# Shaping a minibinder against a tail assembly chaperone

The target was a tail assembly chaperone from Paracoccaceae: MANRFLGEVSASAEGQSFTLRMDFNAMIEFEDATGKPAIDAFQEAEQAASEGRVDFKLLRNIVFAALKRHHPEATIETAGTILSEDTQIVQSLLAAVAPEVKPGKARAGAKRPA

The starting minibinder was: QRRIRRYFKRFFRKFIKFIIKLLRAKARRRSGEGGGEEAEEFVEELEELLAAVEEEEEEEEQD

Predicted starting complex, target first:
Amino acid sequence: MANRFLGEVSASAEGQSFTLRMDFNAMIEFEDATGKPAIDAFQEAEQAASEGRVDFKLLRNIVFAALKRHHPEATIETAGTILSEDTQIVQSLLAAVAPEVKPGKARAGAKRPA
Amino acid sequence: QRRIRRYFKRFFRKFIKFIIKLLRAKARRRSGEGGGEEAEEFVEELEELLAAVEEEEEEEEQD
């Protein structure tokens, strides 16, 4: 099943289980599929979202990239189906890439970010 | 190794910011009731996580 130490999370679609892996290889797969480094793509998407435009293609491409390790035959359409059917997929992806944040730090660090 | 970790933190920060805006846009389309409270609670957790990541990023940039 999904191994959190490897940045893996489970997703489901069409009654089937998928294992997503959000690691550096997924960033490379994203670039391979889109022609654009993931950091640049997310920077553009953040900028567009500040203007009120949400780039849903970014989510599909990142899910697609995360599928490659364990599901090399998965398609971009598979990623889209997961986004449509798994209501927890966004939370799962965030958990997979989250840096170590200690519970005490979350409360004790309630200072305003600069 | 250190450059890879910094790359991931930059990516994660931009990813979180995008997700926060996505969730808020999604809550608005659902007329802001049944789903809005759950989305808002999750957004608050994400903002707290984002602040922690930015704090760690600043500490790791000293050389």

All structures and effects on binding described here came from computation, not measurement.

## Along the binder's first helix

The first trial changed isoleucine 4 to glutamate, phenylalanine 12 to valine, isoleucine 19 to methionine and lysine 21 to arginine, which improved predicted binding. The starting design had no reliable placement, but now Glu4 rested on target Phe24, Val12 on target Val97 and Val101, and Met19 on target Val90, Gln91 and Leu94. Arg21 only grazed the surface. A better nonpolar fit may have helped, and all four mutations entered the parent sequence, the best design so far.

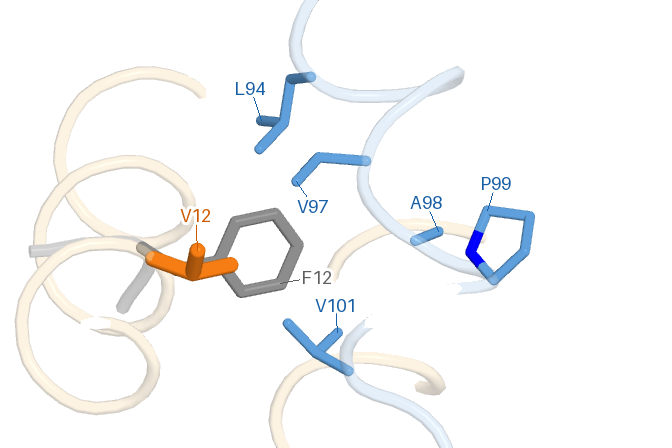
Phenylalanine 12 to valine near target Val97 and Val101, with the old side chain gray, the new one orange and target residues blue. Dashes in these pictures mark polar contacts in a single prediction; the description keeps to bonds found in a majority of the models.

When the binder took on phenylalanine 11 to lysine, phenylalanine 18 to tyrosine, alanine 25 to isoleucine and glutamate 59 to arginine, its predicted engagement was impaired. No dependable pose remained, and the parent sequence stood. Phe11 had nestled among target Met22, Met27, Phe30, Ala38 and Phe42, a greasy pocket probably ill suited to charged lysine.

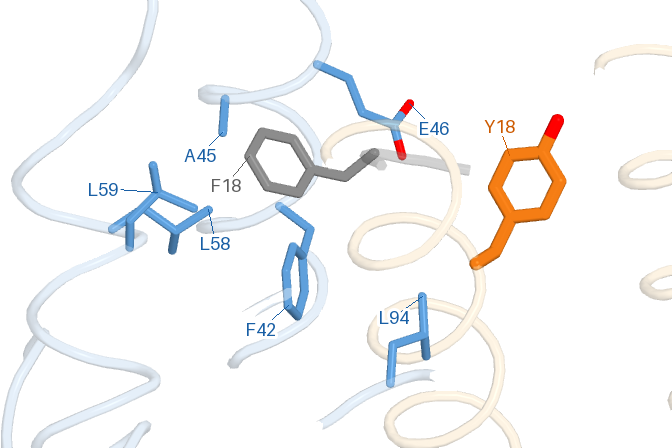
Phenylalanine 18 to tyrosine, laid onto the earlier pose, near target Phe42, Leu58 and Leu59.

Take glutamate 4 to asparagine, lysine 14 to glutamate, phenylalanine 18 to tryptophan and methionine 19 to isoleucine. These left predicted binding about the same and were not kept. Trp18 added a hydrogen bond to the backbone of target Ala45, while Ile19 lost target Gln91 and Glu14 sat near the like charge of target Glu46. Gains and losses may have cancelled.

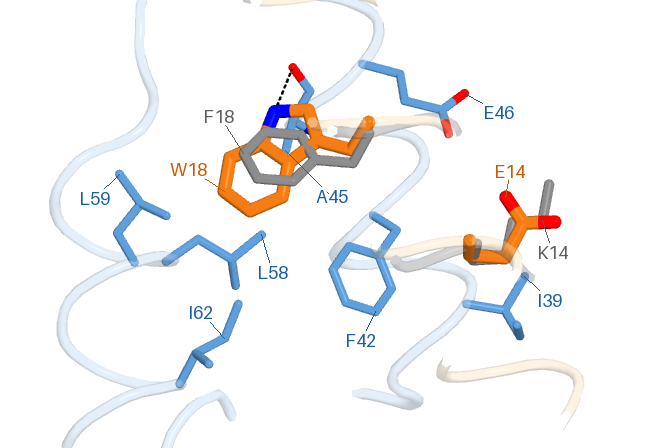
Phenylalanine 18 to tryptophan and lysine 14 to glutamate, near target Phe42, Ala45 and Glu46.

## Around target Gln91 and Leu94

With arginine 21 to alanine, glutamate 45 to phenylalanine and leucine 46 to phenylalanine in place, the binder was predicted to bind better. Phe45 reached target Ala95, where glutamate had made no lasting contact. Leu46 had met only target Leu94, whereas Phe46 also covered Gln91 and Ala95. The broad rings plausibly drew the second helix into the interface, and all three mutations were carried forward.

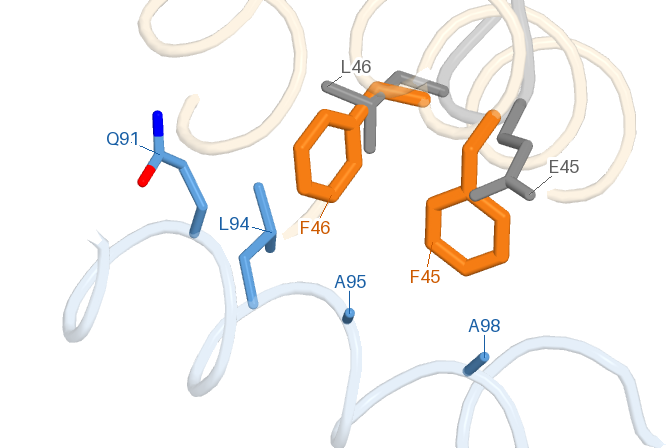
Leucine 46 to phenylalanine and glutamate 45 to phenylalanine, near target Gln91, Leu94 and Ala95.

Consider glutamate 38 to glutamine and phenylalanine 42 to isoleucine, which left modelled binding much as it was. Position 38 lost its hydrogen bond to target Gln88, and Ile42 merely brushed target Gln91, where the ring had covered both glutamines. These contacts seemed dispensable, and the parent sequence stayed.

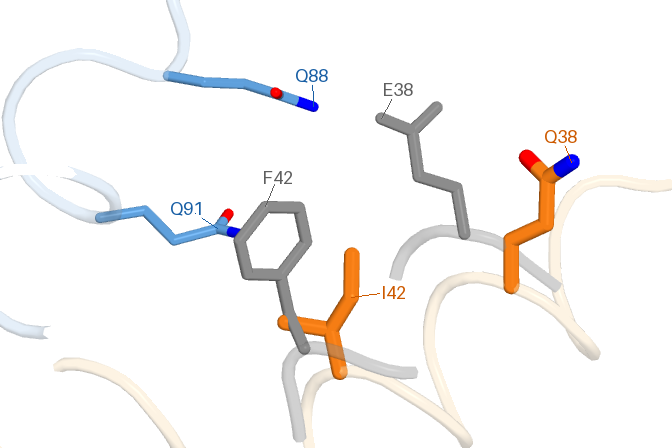
Phenylalanine 42 to isoleucine and glutamate 38 to glutamine, near target Gln88 and Gln91.

When the binder acquired phenylalanine 15 to aspartate, phenylalanine 42 to leucine and alanine 52 to isoleucine, its predicted engagement was severely impaired. The variant could not be placed reliably and was dropped. Phe15 had lain against target Phe42, Ile62, Val90 and Leu94. Stripping water from a carboxylate to bury it among such residues is costly, making aspartate the likeliest cause.

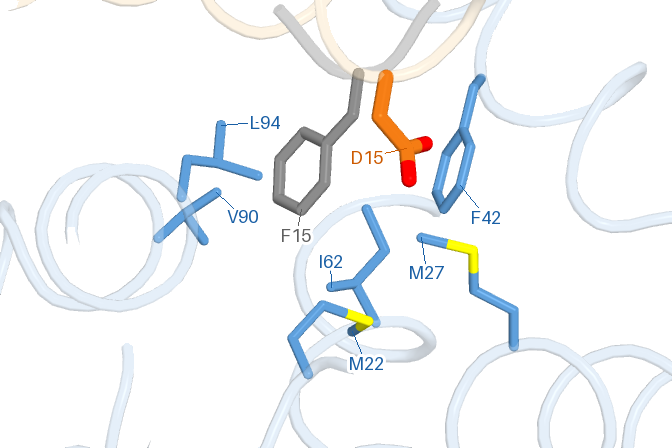
Phenylalanine 15 to aspartate, among target Phe42, Ile62, Val90 and Leu94.

## Toward the ends of the first helix

The next trial combined phenylalanine 8 to tyrosine, valine 53 to isoleucine and glutamate 56 to aspartate. It hardly changed predicted binding and was set aside. Tyr8 hydrogen-bonded to the backbone of target Met22 and reached Val101, but gave up target Met27 and Val97, perhaps an even trade. Ile53 met target Val101 as valine had.

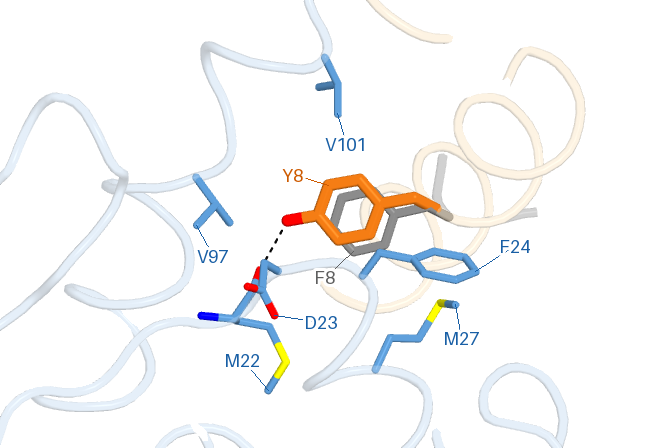
Phenylalanine 8 to tyrosine, near target Met22, Asp23 and Phe24.

With isoleucine 16 to methionine, lysine 17 to arginine and leucine 22 to methionine, the binder was expected to bind about as well. Met16 still touched target Leu94, Arg17 still skimmed target Glu46, and Met22 kept target Val54 and Leu59. Similar chemistry apparently did similar work, and the parent sequence was retained.

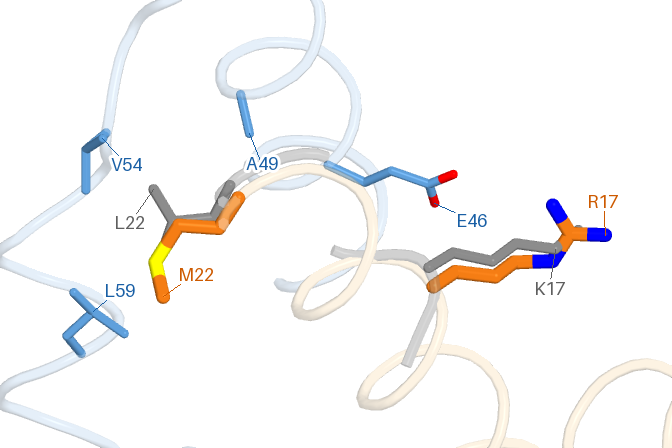
Leucine 22 to methionine and lysine 17 to arginine, near target Glu46, Val54 and Leu59.

Consider phenylalanine 8 to tyrosine again, now with lysine 26 to glutamate and alanine 27 to leucine, which together improved predicted binding. All three joined the parent sequence. Tyr8 again bonded to the backbone of target Met22, while Glu26 and Leu27 made no persistent contact. Since the same tyrosine had appeared in a neutral trial, the contacts did not explain the gain.

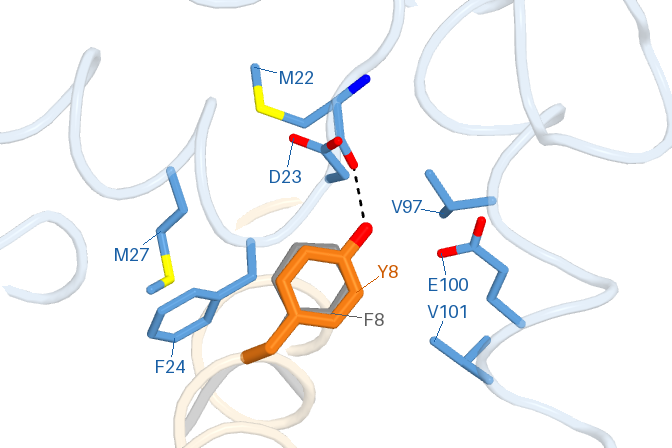
Phenylalanine 8 to tyrosine, near target Met22, Phe24 and Met27.

When methionine 19 to serine and leucine 23 to alanine were introduced, predicted engagement fell sharply, and neither was kept. Met19 had spanned target Val90, Gln91 and Leu94, but Ser19 scarcely reached Leu94, and Ala23 lost target Gln91. Shortening both side chains probably left this patch uncovered.

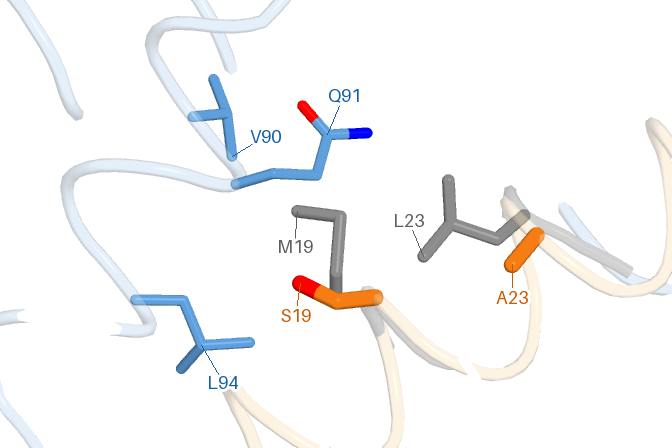
Methionine 19 to serine and leucine 23 to alanine, near target Val90, Gln91 and Leu94.

## Around target Phe42

Now take glutamate 4 to phenylalanine, phenylalanine 18 to isoleucine, leucine 23 to arginine and phenylalanine 42 to arginine. These hurt predicted binding badly, left no trustworthy pose and were discarded. Phe18 had covered target Phe42, Ala45, Glu46, Leu58 and Leu59, a surface perhaps too wide for isoleucine, though the other mutations could have contributed.

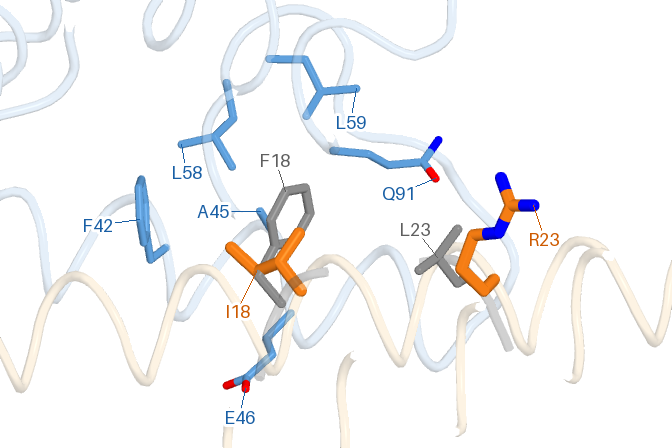
Phenylalanine 18 to isoleucine and leucine 23 to arginine, near target Phe42, Leu59 and Gln91.

With tyrosine 7, phenylalanine 11 and valine 12 each changed to asparagine, and glutamate 55 to leucine, the binder was predicted to bind far worse. It had no convincing placement and was rejected. Small polar amides probably could not replace Tyr7 on target Met27 and Glu31, Phe11 in its pocket, or Val12 on target Val97 and Val101. Leucine also removed the charge that had paired with target Lys105.

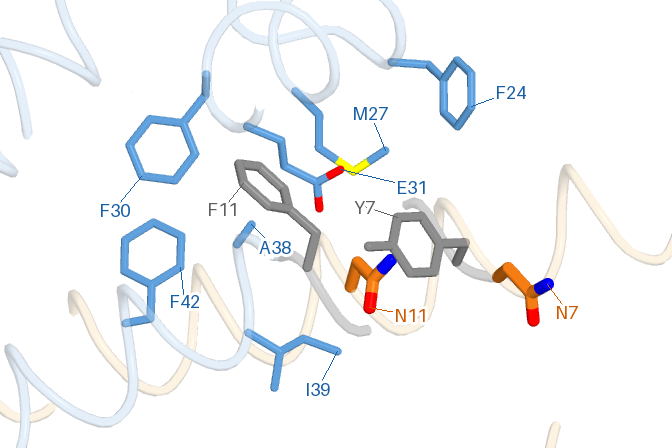
Phenylalanine 11 to asparagine and tyrosine 7 to asparagine, laid onto the earlier pose, near target Met27, Glu31 and Phe42.

Consider glutamate 4 to asparagine, phenylalanine 15 to tryptophan, phenylalanine 18 to tryptophan and phenylalanine 42 to arginine, which left computed binding roughly level. Both tryptophans kept the old contacts, with Trp15 adding target Met22 and Leu93, and Trp18 target Ile62, while some contacts elsewhere slipped. The site seemed to accept larger rings without a net gain, and the parent sequence held.

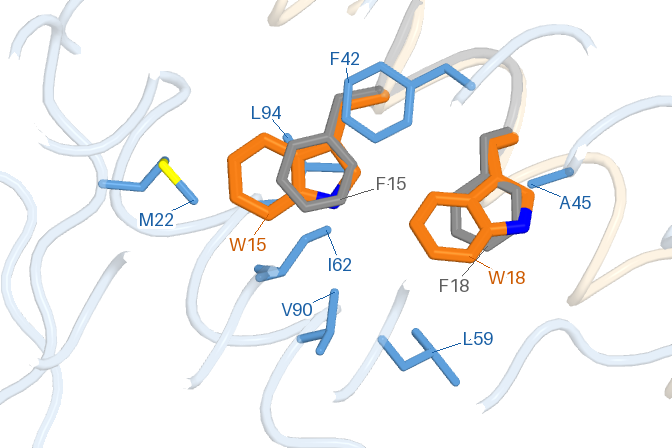
Phenylalanine 18 to tryptophan and phenylalanine 15 to tryptophan, near target Met22, Phe42 and Ile62.

When the binder took on lysine 9 to leucine and lysine 14 to glutamate, its predicted engagement was enhanced, and both were kept. Leu9 made no stable contact. Glu14 retained target Ile39 and Phe42 and added Gln43, despite the nearby negative charge of target Glu46. The cause was unclear, particularly as Glu14 had featured in a neutral trial, but removing two lysines may have eased repulsion within a very positive helix.

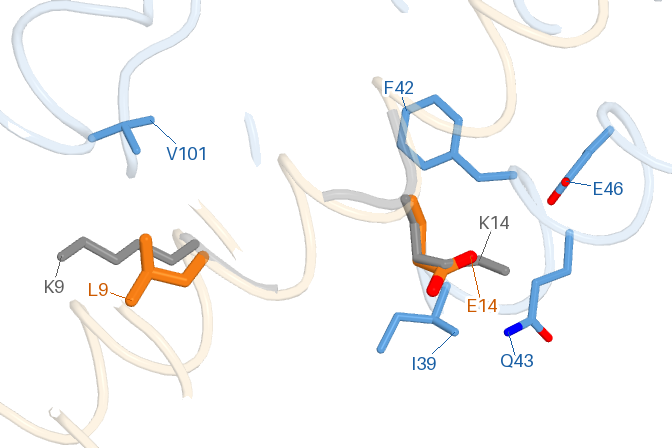
Lysine 14 to glutamate and lysine 9 to leucine, near target Ile39, Gln43, Glu46 and Val101.

## Where both helices meet the target

Another trial brought glutamate 4 to tyrosine, phenylalanine 15 to leucine and phenylalanine 46 to leucine. It greatly weakened predicted binding and was not adopted. Tyr4 stayed on target Phe24, but Leu15 traded target Val90 for Met22, and Leu46 lost target Gln91 and Ala95. Leucine is also nonpolar, so the size and flatness of the rings probably mattered.

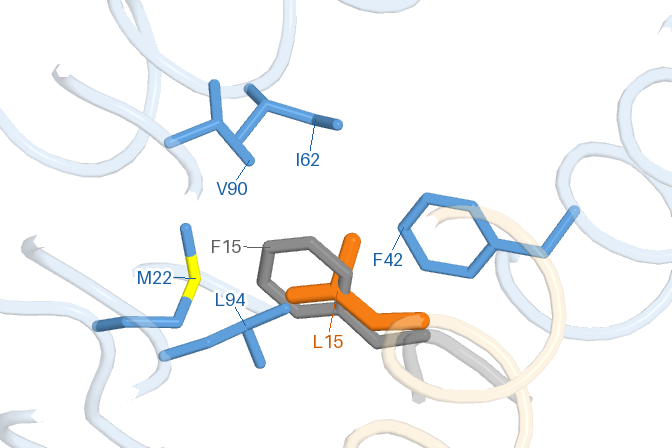
Phenylalanine 15 to leucine, among target Met22, Phe42, Val90 and Leu94.

With just phenylalanine 18 to tryptophan and phenylalanine 42 to arginine, the binder was expected to bind about the same, so the parent sequence remained. Trp18 kept the same target neighbours, and Arg42 replaced packing with a hydrogen bond to target Gln91. This suggested that Arg42 had not driven the earlier collapse alongside Ile18.

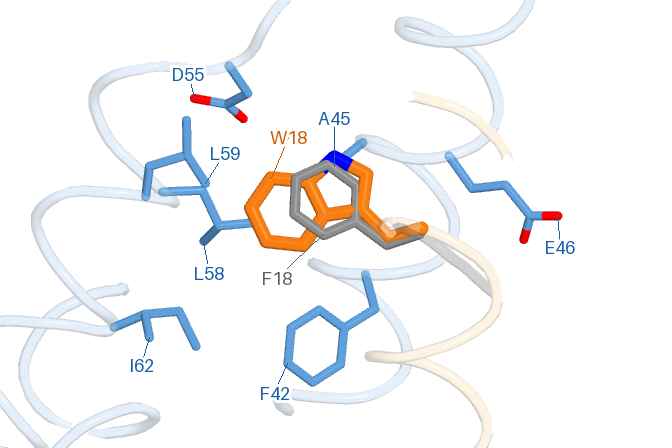
Phenylalanine 18 to tryptophan, near target Phe42, Ala45, Leu58 and Leu59.

Consider glutamate 41 to aspartate and phenylalanine 46 to isoleucine, which made modelled binding much worse and were dropped. Glu41 had hardly touched the target, whereas Ile46, like leucine before it, held only target Leu94. Losing the ring's reach to target Gln91 and Ala95 was the likelier cause, although aspartate also suits helices poorly.

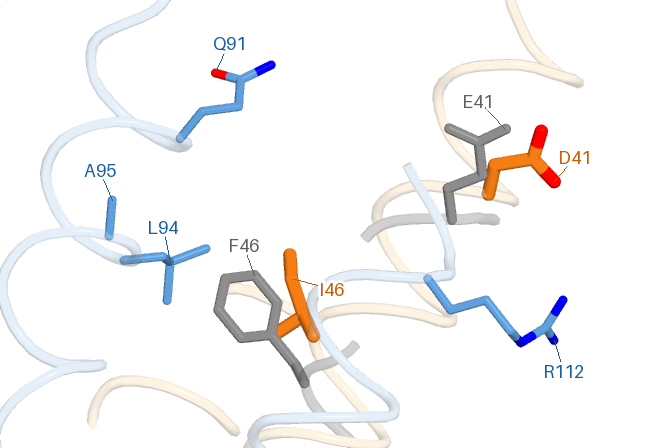
Phenylalanine 46 to isoleucine and glutamate 41 to aspartate, near target Gln91, Leu94 and Ala95.

When the binder received lysine 17 to arginine, leucine 49 to histidine and glutamate 59 to phenylalanine, its predicted engagement was greatly impaired, and the parent sequence stood. Arg17 gained a salt bridge to target Glu46, and Phe59 made no regular contact. His49 kept leucine's contacts with target Ala98 and Val101 and added Leu94, but its polar ring may have been costly to bury there.

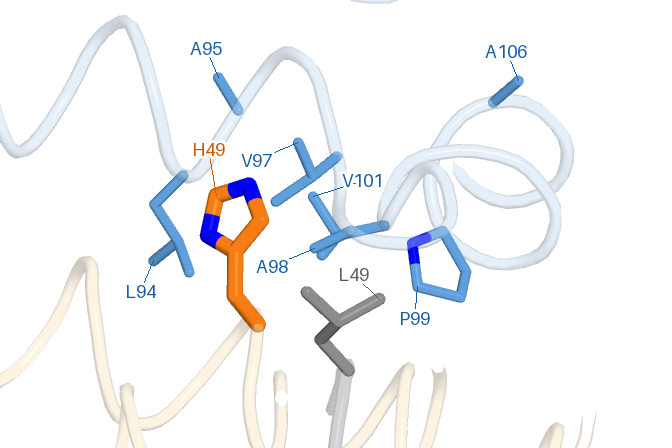
Leucine 49 to histidine, near target Leu94, Ala98 and Val101.

## The whole interface

The best design came from the trial that paired lysine 9 to leucine with lysine 14 to glutamate: QRRERRYYLRFVREFIKFMIALLRAELRRRSGEGGGEEAEEFVEFFEELLAAVEEEEEEEEQD

It also carried Glu4, Tyr8, Val12, Met19, Ala21, Glu26, Leu27, Phe45 and Phe46 from earlier trials. It was predicted to bind far better than the start, with a confidently modelled interface.

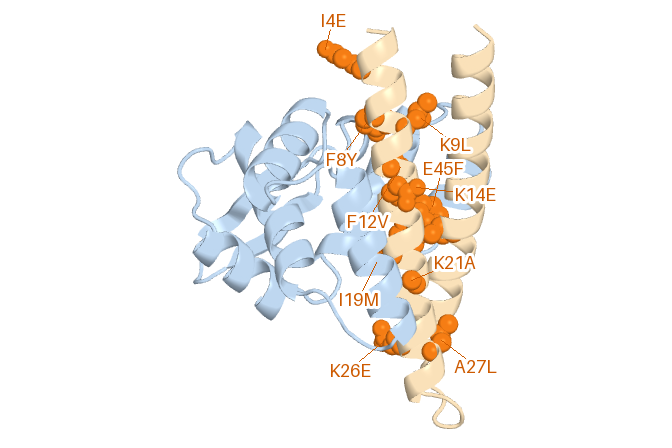
The final complex, with the target pale blue, the binder pale orange and side chains that differ from the start as orange spheres.

The predictions favored a broad nonpolar face across both binder helices. On the first, that meant aromatic rings at 11, 15 and 18 around target Phe42, with tryptophan tolerated at the latter two, supported by Tyr7, Val12 and a sizeable nonpolar residue at 19. On the second, they favored phenylalanine at 46 over target Gln91, Leu94 and Ala95, and leucine at 49 against target Ala98 and Val101. Binder positions 38 and 42 were more forgiving. They disfavored designs that put charged or polar side chains at 11, 12, 15, 19 or 49, or smaller aliphatic ones in place of the rings at 15, 18 or 46.